The starting design was a nanobody set against the strands and neighbouring loops of its target, a polyketide cyclase/dehydrase.

Target sequence: MWTHEESIEIDATPAQVWAVFADVPGWQRWNAGIERIQLHGPFATGTTFTMQPPGTDAFVSTLIAVDEQQAFTDETLIDETRVVVDHRIEALSPRRVRVTYATQITGPEAASIGPQVTGDFGDVLRALKRIAEEAG

Starting nanobody: QVQLVESGGGLVQAGGSLRLSCAASGFTSPPILMAWYRQAPGKEREWVAAIDTRDGDPKYADSVKGRFTISRDNAKNTVYLQMNSLKPEDTAVYYCYVVSKDEYWGQGTQVTVSA

Structure prediction before any mutation:
């Protein structure tokens, strides 16, 4: 099993960050790791989405958990390798949260895929912070 | 070269049925998701139904559950949409959507449901 966690503190409420997460078509506006994204249904457990990073093949992920204002989790299957990313919101105070992207990868390619999946999370989290704080 | 060929659209009275099909060919990698979207005049394109080719479970928008059925041929890259109990609000251009290495959209087929 390969794991990675990265966190950022954001001067926003859980609802403000959740609004950014729930606007899946809008992710490409702040997340430079997304060239194309298409949500195939509501932002809810069981829904799939297509995501294409710049210059790479598209893949399909499944929302395996959506807990409003608390977390959502996606799962991507790449052959025998399973990538799970949990996106957690923890309230620190009324207008400050900690957001954590926690990744678990299992299967034969976990160690080679892990850095590719998580390598931009620092930049992604800083962009999330900026857009969420601008909304508030 | 990837091709999506949609068929089965047309004019039908409310309460009627239509069956759409989309034959997908020319992929270098097998499709991993097949879906239908629709767009009514003056509205944004909206998701209708999808089938993940990896597990085969169909999914539907709430507005069509119980009336529409998505399916595919196990051996083919062909997806179907059986539309029953059609309503005037189902009037739209219906688009086939397929993902493999890239996403692909069909040119659309018109469905018109008259009162």
């Amino acid at each position: 099993m390969w794991t990675h966690e990265e966190s950022i503190e954001i001067d926003a409420t859980p609802a403000q960050v959740w609004a950014v997460f729930a606007d899946v078509p809008g992710w490409q506006r702040w997340n430079a790791g997304i060239e194309r994204i298409q949500l195939h249904g509501p932002f809810a457990t069981g829904t799939t989405f297509t995501m294409q990073p710049p210059g790479t093949d598209a893949f399909v992920s499944t929302l395996i958990a959506v807990d409003e204002q608390q977390a959502f989790t996606d799962e991507t299957l790449i052959d025998e390798t399973r990538v799970v990313v949990d996106h957690r919101i923890e309230a620190l105070s009324p207008r400050r949260v900690r957001v954590t992207y926690a990744t678990q990868i299992t299967g034969p390619e976990a160690a080679s895929i892990g850095p590719q999946v998580t390598g931009d999370f620092g930049d992604v989290l800083r962009a999330l912070k900026r857009i969420a704080e601008e909304a508030g | 070269q990837v091709q999506l060929v949609e068929s089965g659209g047309g004019l039908v009275q409310a309460g009627g049925s239509l069956r759409l099909s989309c034959a997908a060919s020319g992929f270098t990698s097998p499709p991993i998701l097949m879906a239908w979207y629709r767009q009514a005049p003056g509205k944004e394109r909206e998701w209708v139904a999808a089938i993940d080719t990896r597990d085969g479970d169909p999914k539907y928008a709430d507005s069509v559950k119980g009336r529409f059925t998505i399916s595919r041929d196990n051996a083919k890259n062909t997806v179907y949409l059986q539309m029953n109990s059609l309503k005037p609000e189902d009037t739209a251009v219906y688009y086939c959507y397929v993902v493999s290495k890239d996403e692909y959209w069909g040119q659309g087929t018109q469905v018109t449901v008259s009162a």

Residues are numbered sequentially along each chain, not by an antibody scheme. All structures and outcomes here were computed, and none was checked by experiment.

In CDR1, I32 lay against target F59 and V60, and L33 against target H40. From the framework, Y37 hydrogen-bonded to target Q38, H40 and the L39 backbone, while W47 covered target H40 and G41. K59 of CDR2 rested on target G46.

In CDR3, Y97 leaned on target Q38 and H40 and hydrogen-bonded to target T50, which V99 also touched. K101 lay along target D57 and paired backbones with target A58, D102 hydrogen-bonded to target Q52, and E103 met target R36. Each candidate was compared with the template, the best design up to that point.

## Candidate 1: CDR1 and CDR2

The I32L/K59R change was predicted to help binding. L32 kept the contact with target V60 but gave up target F59. Where lysine had only rested on target G46, R59 hydrogen-bonded to target T48 and the backbones of target H40 and G46, and lay against target T47. Arginine's branched tip offers several hydrogen-bond donors, which plausibly suited this loop, although the two mutations were not separated. This became the template.

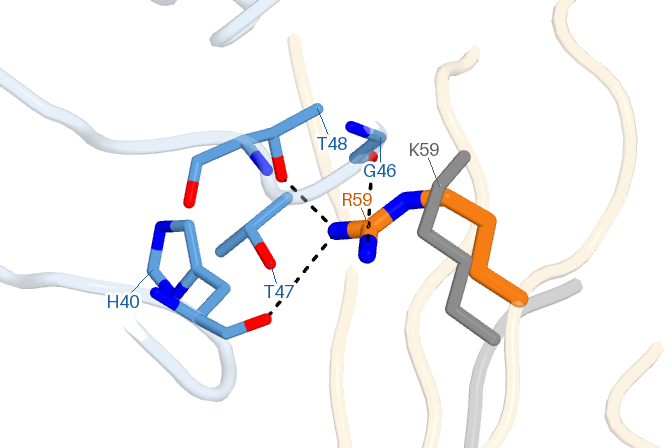
K59R near target H40, G46, T47 and T48, with the old side chain gray, the new one orange and the target's residues blue. In every panel, a dashed line is a polar contact in that particular model; a bond that most other predictions lack is treated as absent in the text.

## Candidate 2: Bulkier and smaller side chains

Variant L33F/R59S/Y97S had far lower predicted affinity than the template and was discarded. It could not be placed reliably on the target. Serine is probably too short to replace either R59's hydrogen bonds or Y97's contacts with target Q38, H40 and T50, and phenylalanine may have crowded the space L33 filled beside target H40 and V60.

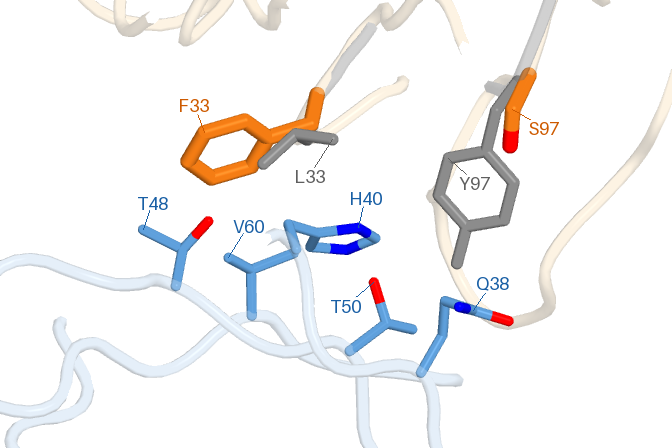
L33F and Y97S, overlaid on the earlier pose, near target Q38, H40, T50 and V60.

## Candidate 3: Positions 59 and 102

The computed verdict on R59K/D102L was strongly detrimental, so the template stayed. No dependable binding mode emerged. Lysine kept the charge at 59 but offered fewer donors for the target loop, and leucine's side chain could not make D102's hydrogen bond to target Q52.

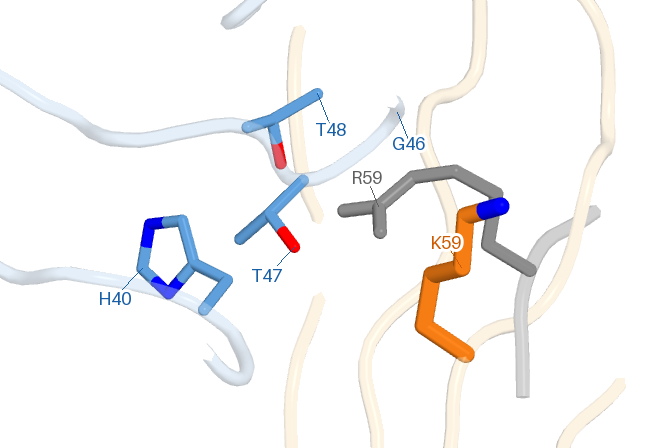
R59K beside target H40, G46, T47 and T48.

## Candidate 4: Around target V60

The model suggested that L32A/R54Y left affinity far lower than before, and it was dropped. Its placement was uncertain. Alanine removed most of the side chain that had met target V60, a possible cause. R54 had only grazed target V60 and L77, so its contacts said little about the tyrosine.

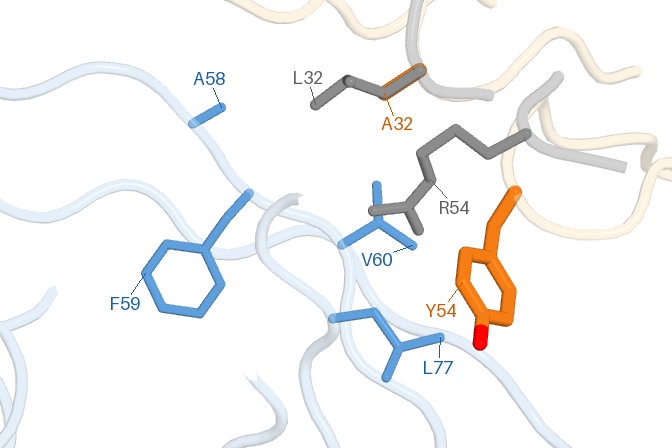
R54Y and L32A, overlaid on the earlier pose, near target F59, V60 and L77.

## Candidate 5: Charged residues

Once R59K/K101R/E103R was introduced, the predicted interaction weakened sharply, and the template was retained. With no trustworthy complex, the causes could only be inferred. E103R put a positive charge beside target R36, inviting repulsion, while the other mutations altered the contacts with the target's G46 loop and D57.

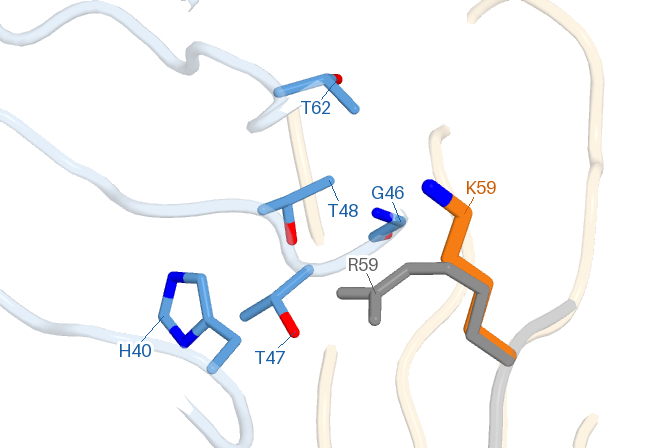
R59K, overlaid on the earlier pose, near target H40, G46, T47 and T48.

## Candidate 6: CDR1 and CDR3

The L32I/S100R/K101M variant was expected to lose much of its affinity and was set aside. Its orientation was unresolved. Isoleucine had been accommodated in the starting design, pointing suspicion at CDR3. There, a long arginine replaced a serine that just brushed target A58, and methionine removed the positive charge beside target D57.

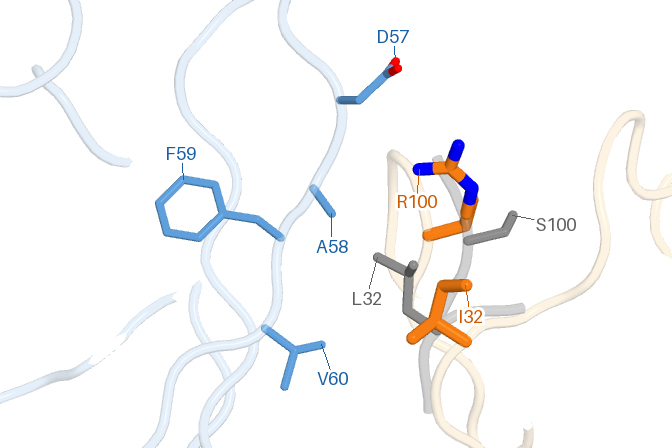
L32I and S100R, overlaid on the earlier pose, near target D57, A58, F59 and V60.

## Candidate 7: Two acidic residues

The L33E/S100D change was predicted to hurt binding severely and went no further. No convincing arrangement was found. Glutamate in L33's place against target H40 and V60 would probably pay a cost for shedding water, and aspartate at 100 might have been repelled by nearby target D57.

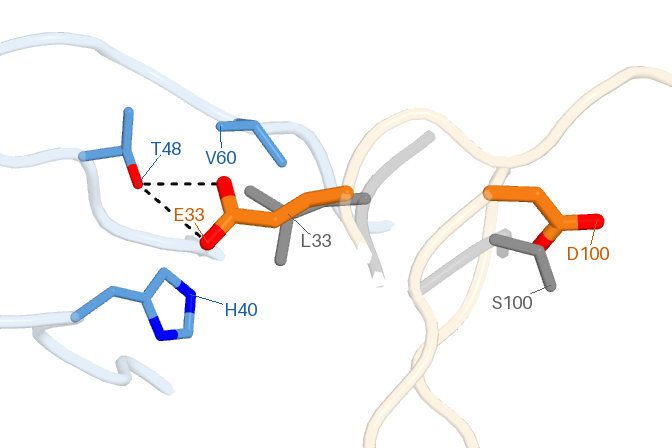
L33E and S100D, with target H40, T48 and V60.

## Candidate 8: Two threonines

Variant P58T/D102T had far higher predicted affinity and became the template. Binder position 58 made no lasting target contact before or after. D102 had hydrogen-bonded only to target Q52, whereas T102's hydroxyl, able to donate and accept, was suited to the bonds now seen with both target Q52 and R36. That may have helped, but an indirect effect of removing the proline could not be excluded.

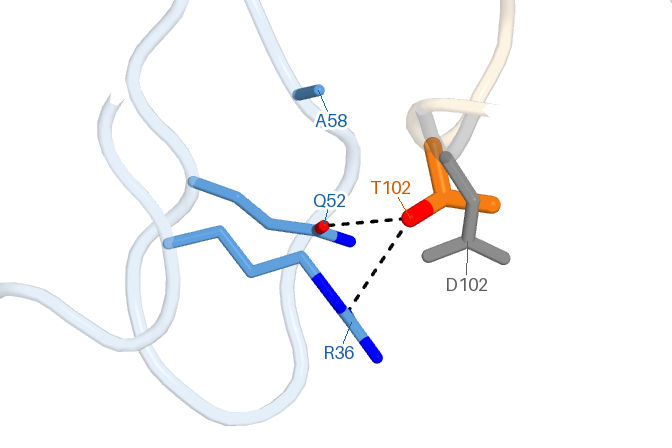
D102T beside target R36, Q52 and A58.

## Candidate 9: Polar replacements

For L32E/T102N, the computed verdict was heavily unfavorable, and the template stood. E32 still touched target V60 and added a hydrogen bond to its backbone, and binder R54 and V99 also gained contact with that valine. However, N102 reached target Q52 without R36, Y37 no longer packed against target H40, and K101's backbone lost a hydrogen bond to target Q52. The new contacts apparently did not repay those losses.

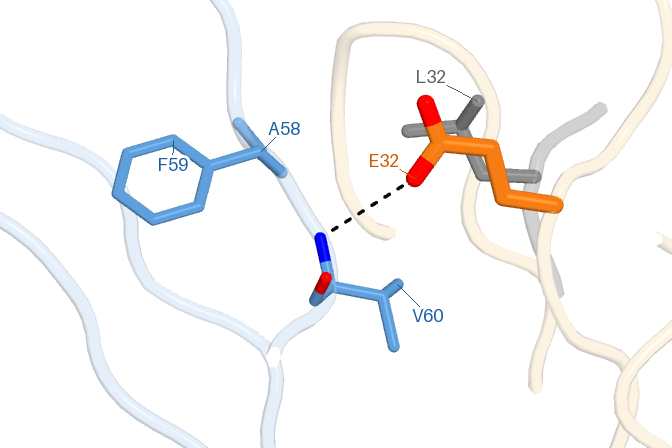
L32E beside target A58, F59 and V60.

## Candidate 10: Positions 32 and 54

The model put the affinity of L32F/R54K far below the template's, so it was not kept. The binder had no well-defined position. A rigid phenylalanine ring may have fitted poorly against target V60. R54 had by now formed a hydrogen bond to the target L77 backbone, but the effect of replacing it was not isolated.

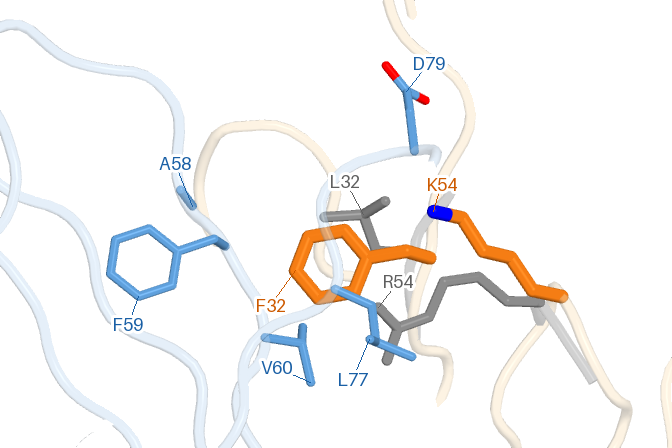
L32F and R54K, overlaid on the earlier pose, near target F59, V60, L77 and D79.

## Candidate 11: Three conservative mutations

With L32I/R59K/T102S, the modelled interaction became much weaker, leaving the template in place. I32 still met target V60. K59 merely rested on target G46, without arginine's hydrogen bonds to target T47 and the H40 and G46 backbones. S102 only skimmed target Q52 and A58, and Y37 lost its packing on target H40. Chemically similar residues had not preserved the contacts.

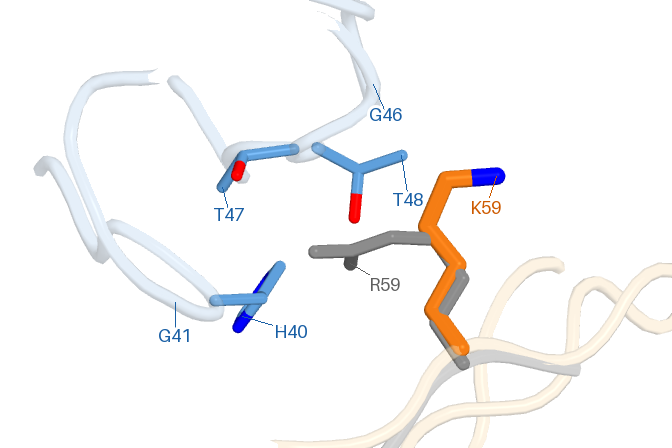
R59K beside target H40, G41, G46, T47 and T48.

## Candidate 12: Glycine and proline

The R54G/Y97P variant was predicted to lose a great deal of affinity and was discarded. It yielded no reliable complex. Proline removed the ring against target Q38 and H40 and the hydroxyl bonded to target T50, and may have distorted the binder's backbone. Glycine removed the side chain reaching target L77.

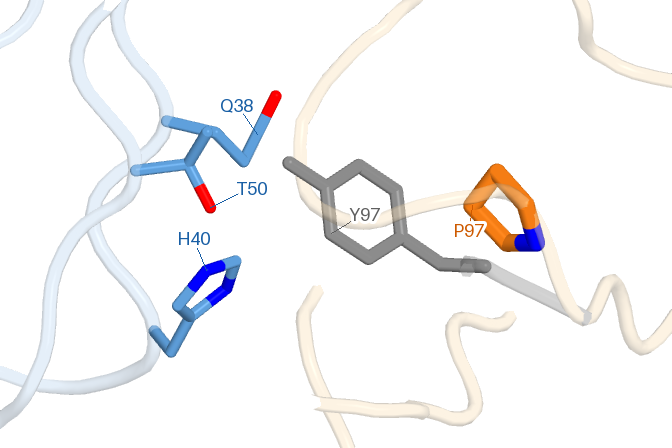
Y97P, overlaid on the earlier pose, near target Q38, H40 and T50.

## Candidate 13: Lysine and glutamate

The R59K/T102E change was computed to harm binding greatly, so the template remained. K59 again touched target G46 without hydrogen bonding, and Y37 again lost its packing on target H40. E102 bonded to target Q52 but not to R36: opposite charges did not guarantee a salt bridge.

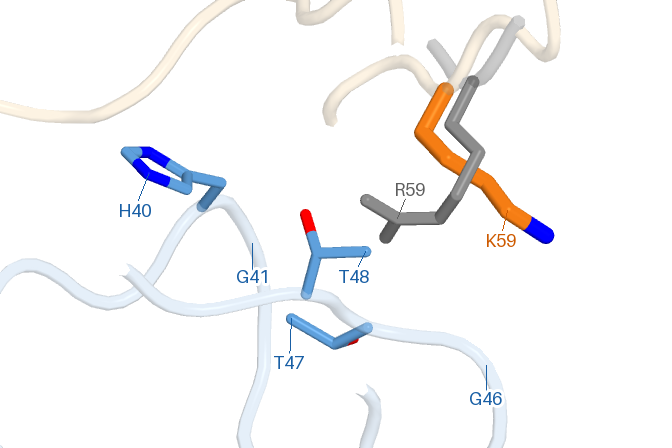
R59K with target H40, G41, G46, T47 and T48.

## Candidate 14: Lysine and serine

Variant R59K/T102S showed much lower predicted affinity than the template and was not carried forward. K59 scarcely reached target G46, and S102 lost threonine's hydrogen bonds to target R36 and Q52. This was candidate 11 without L32I, so that mutation was not needed for a large drop.

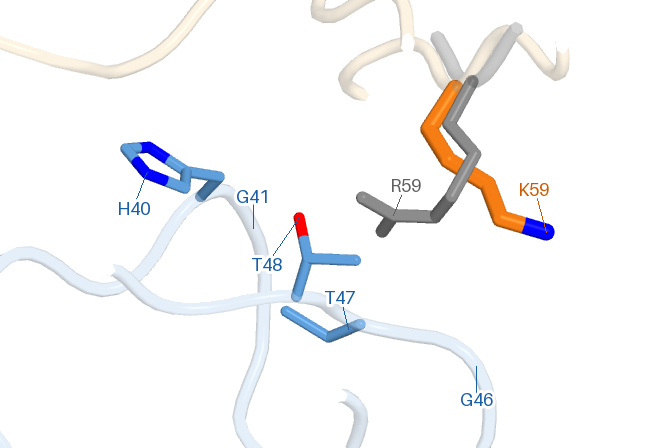
R59K near target H40, G41, G46, T47 and T48.

## Candidate 15: CDR2 and CDR3

The computed verdict on D52L/R54K/T102R was beneficial, making it the template. Binder D52 had made no lasting contact, whereas L52 settled against target T48, whose methyl group suits a nonpolar partner. K54 lost the bond to the target L77 backbone and only grazed target L77 and D79. R102 gave up both hydrogen bonds and just brushed target Q52 and A58. The leucine was thus the likeliest source of the gain, though it was never tried alone.

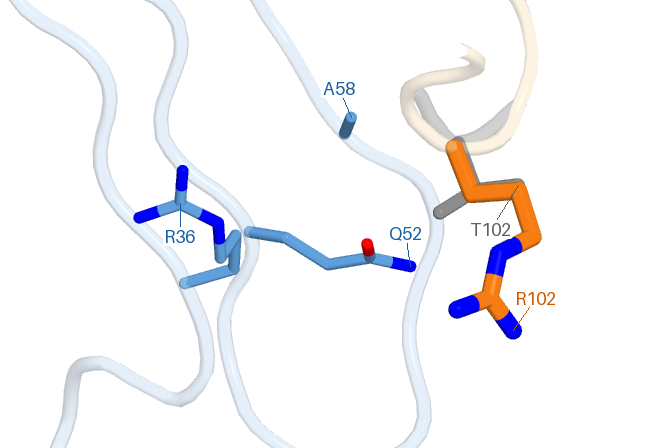
T102R beside target R36, Q52 and A58.

## Candidate 16: Neighbours in CDR3

The model suggested that K101F/R102Q left affinity far lower, and it was dropped. Its binding mode was unclear. R102 had little contact to lose, so the likelier cause was at 101, where an uncharged ring replaced the lysine along target D57 and may have upset the backbone bonds to target Q52 and A58.

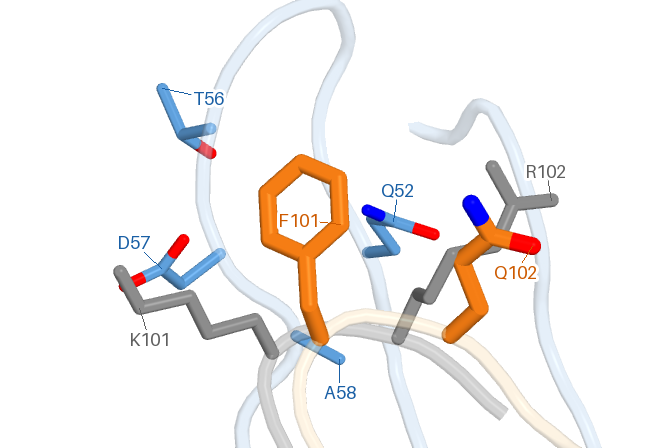
K101F and R102Q near target Q52, T56, D57 and A58.

## Candidate 17: Neighbours in CDR1

Once L32M/L33D was introduced, the predicted interaction weakened markedly, and the template was kept. The binder could not be positioned with confidence. Methionine preserved a nonpolar partner for target V60, but aspartate put a charge where L33 had met target H40 and V60, probably with the same drawback as the earlier glutamate.

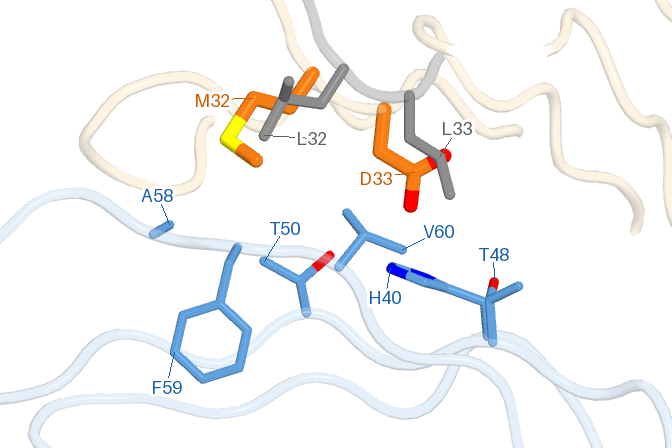
L33D and L32M near target H40, T48, T50, F59 and V60.

## Candidate 18: Two lysines replaced

The K54R/K101M variant was expected to lose much of the template's affinity and was set aside. No dependable placement emerged. Earlier templates had carried R54, so suspicion fell on methionine, which resembles lysine in length but offers no charge to target D57.

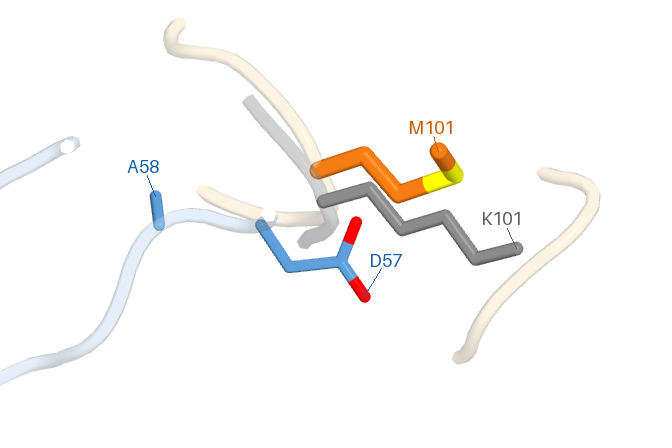
K101M beside target D57 and A58.

## What the predictions favor

The best design was candidate 15, which differed from the start by I32L/D52L/R54K/P58T/K59R/D102R. Its predicted binding was far better than the starting design's, and its interface was modelled with confidence.

Final nanobody: QVQLVESGGGLVQAGGSLRLSCAASGFTSPPLLMAWYRQAPGKEREWVAAILTKDGDTRYADSVKGRFTISRDNAKNTVYLQMNSLKPEDTAVYYCYVVSKREYWGQGTQVTVSA

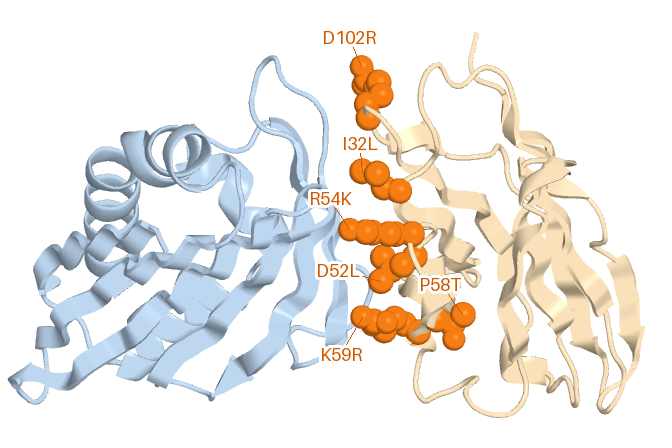
The whole final complex, with the target pale blue, the binder pale orange and the side chains that differ from the start as orange spheres.

The predictions favor an aromatic centre around target Q38 and H40, supplied by Y37, W47, Y97 and W105, with the tyrosines also making hydrogen bonds. Of these, only Y97 was varied. Around that centre they favor aliphatic side chains: L32 and L33 at target V60, L52 at target T48, and V99 at target T50.

At the edges, they favor arginine at binder position 59, which in the final design still bonded to the target G46 backbone. Every return to lysine fared much worse, though always alongside other mutations. They also favor K101 along target D57, where even arginine appeared only in a much poorer candidate, and E103, which ended in a salt bridge with target R36. Position 102 followed no simple rule, since improved designs carried either threonine with its hydrogen bonds or arginine without them.

With the caution that all mutations came in groups, the predictions argue against acidic residues or phenylalanine at binder positions 32 and 33, removing the tyrosine at 97, replacing the lysine at 101, and placing a positive charge at 103.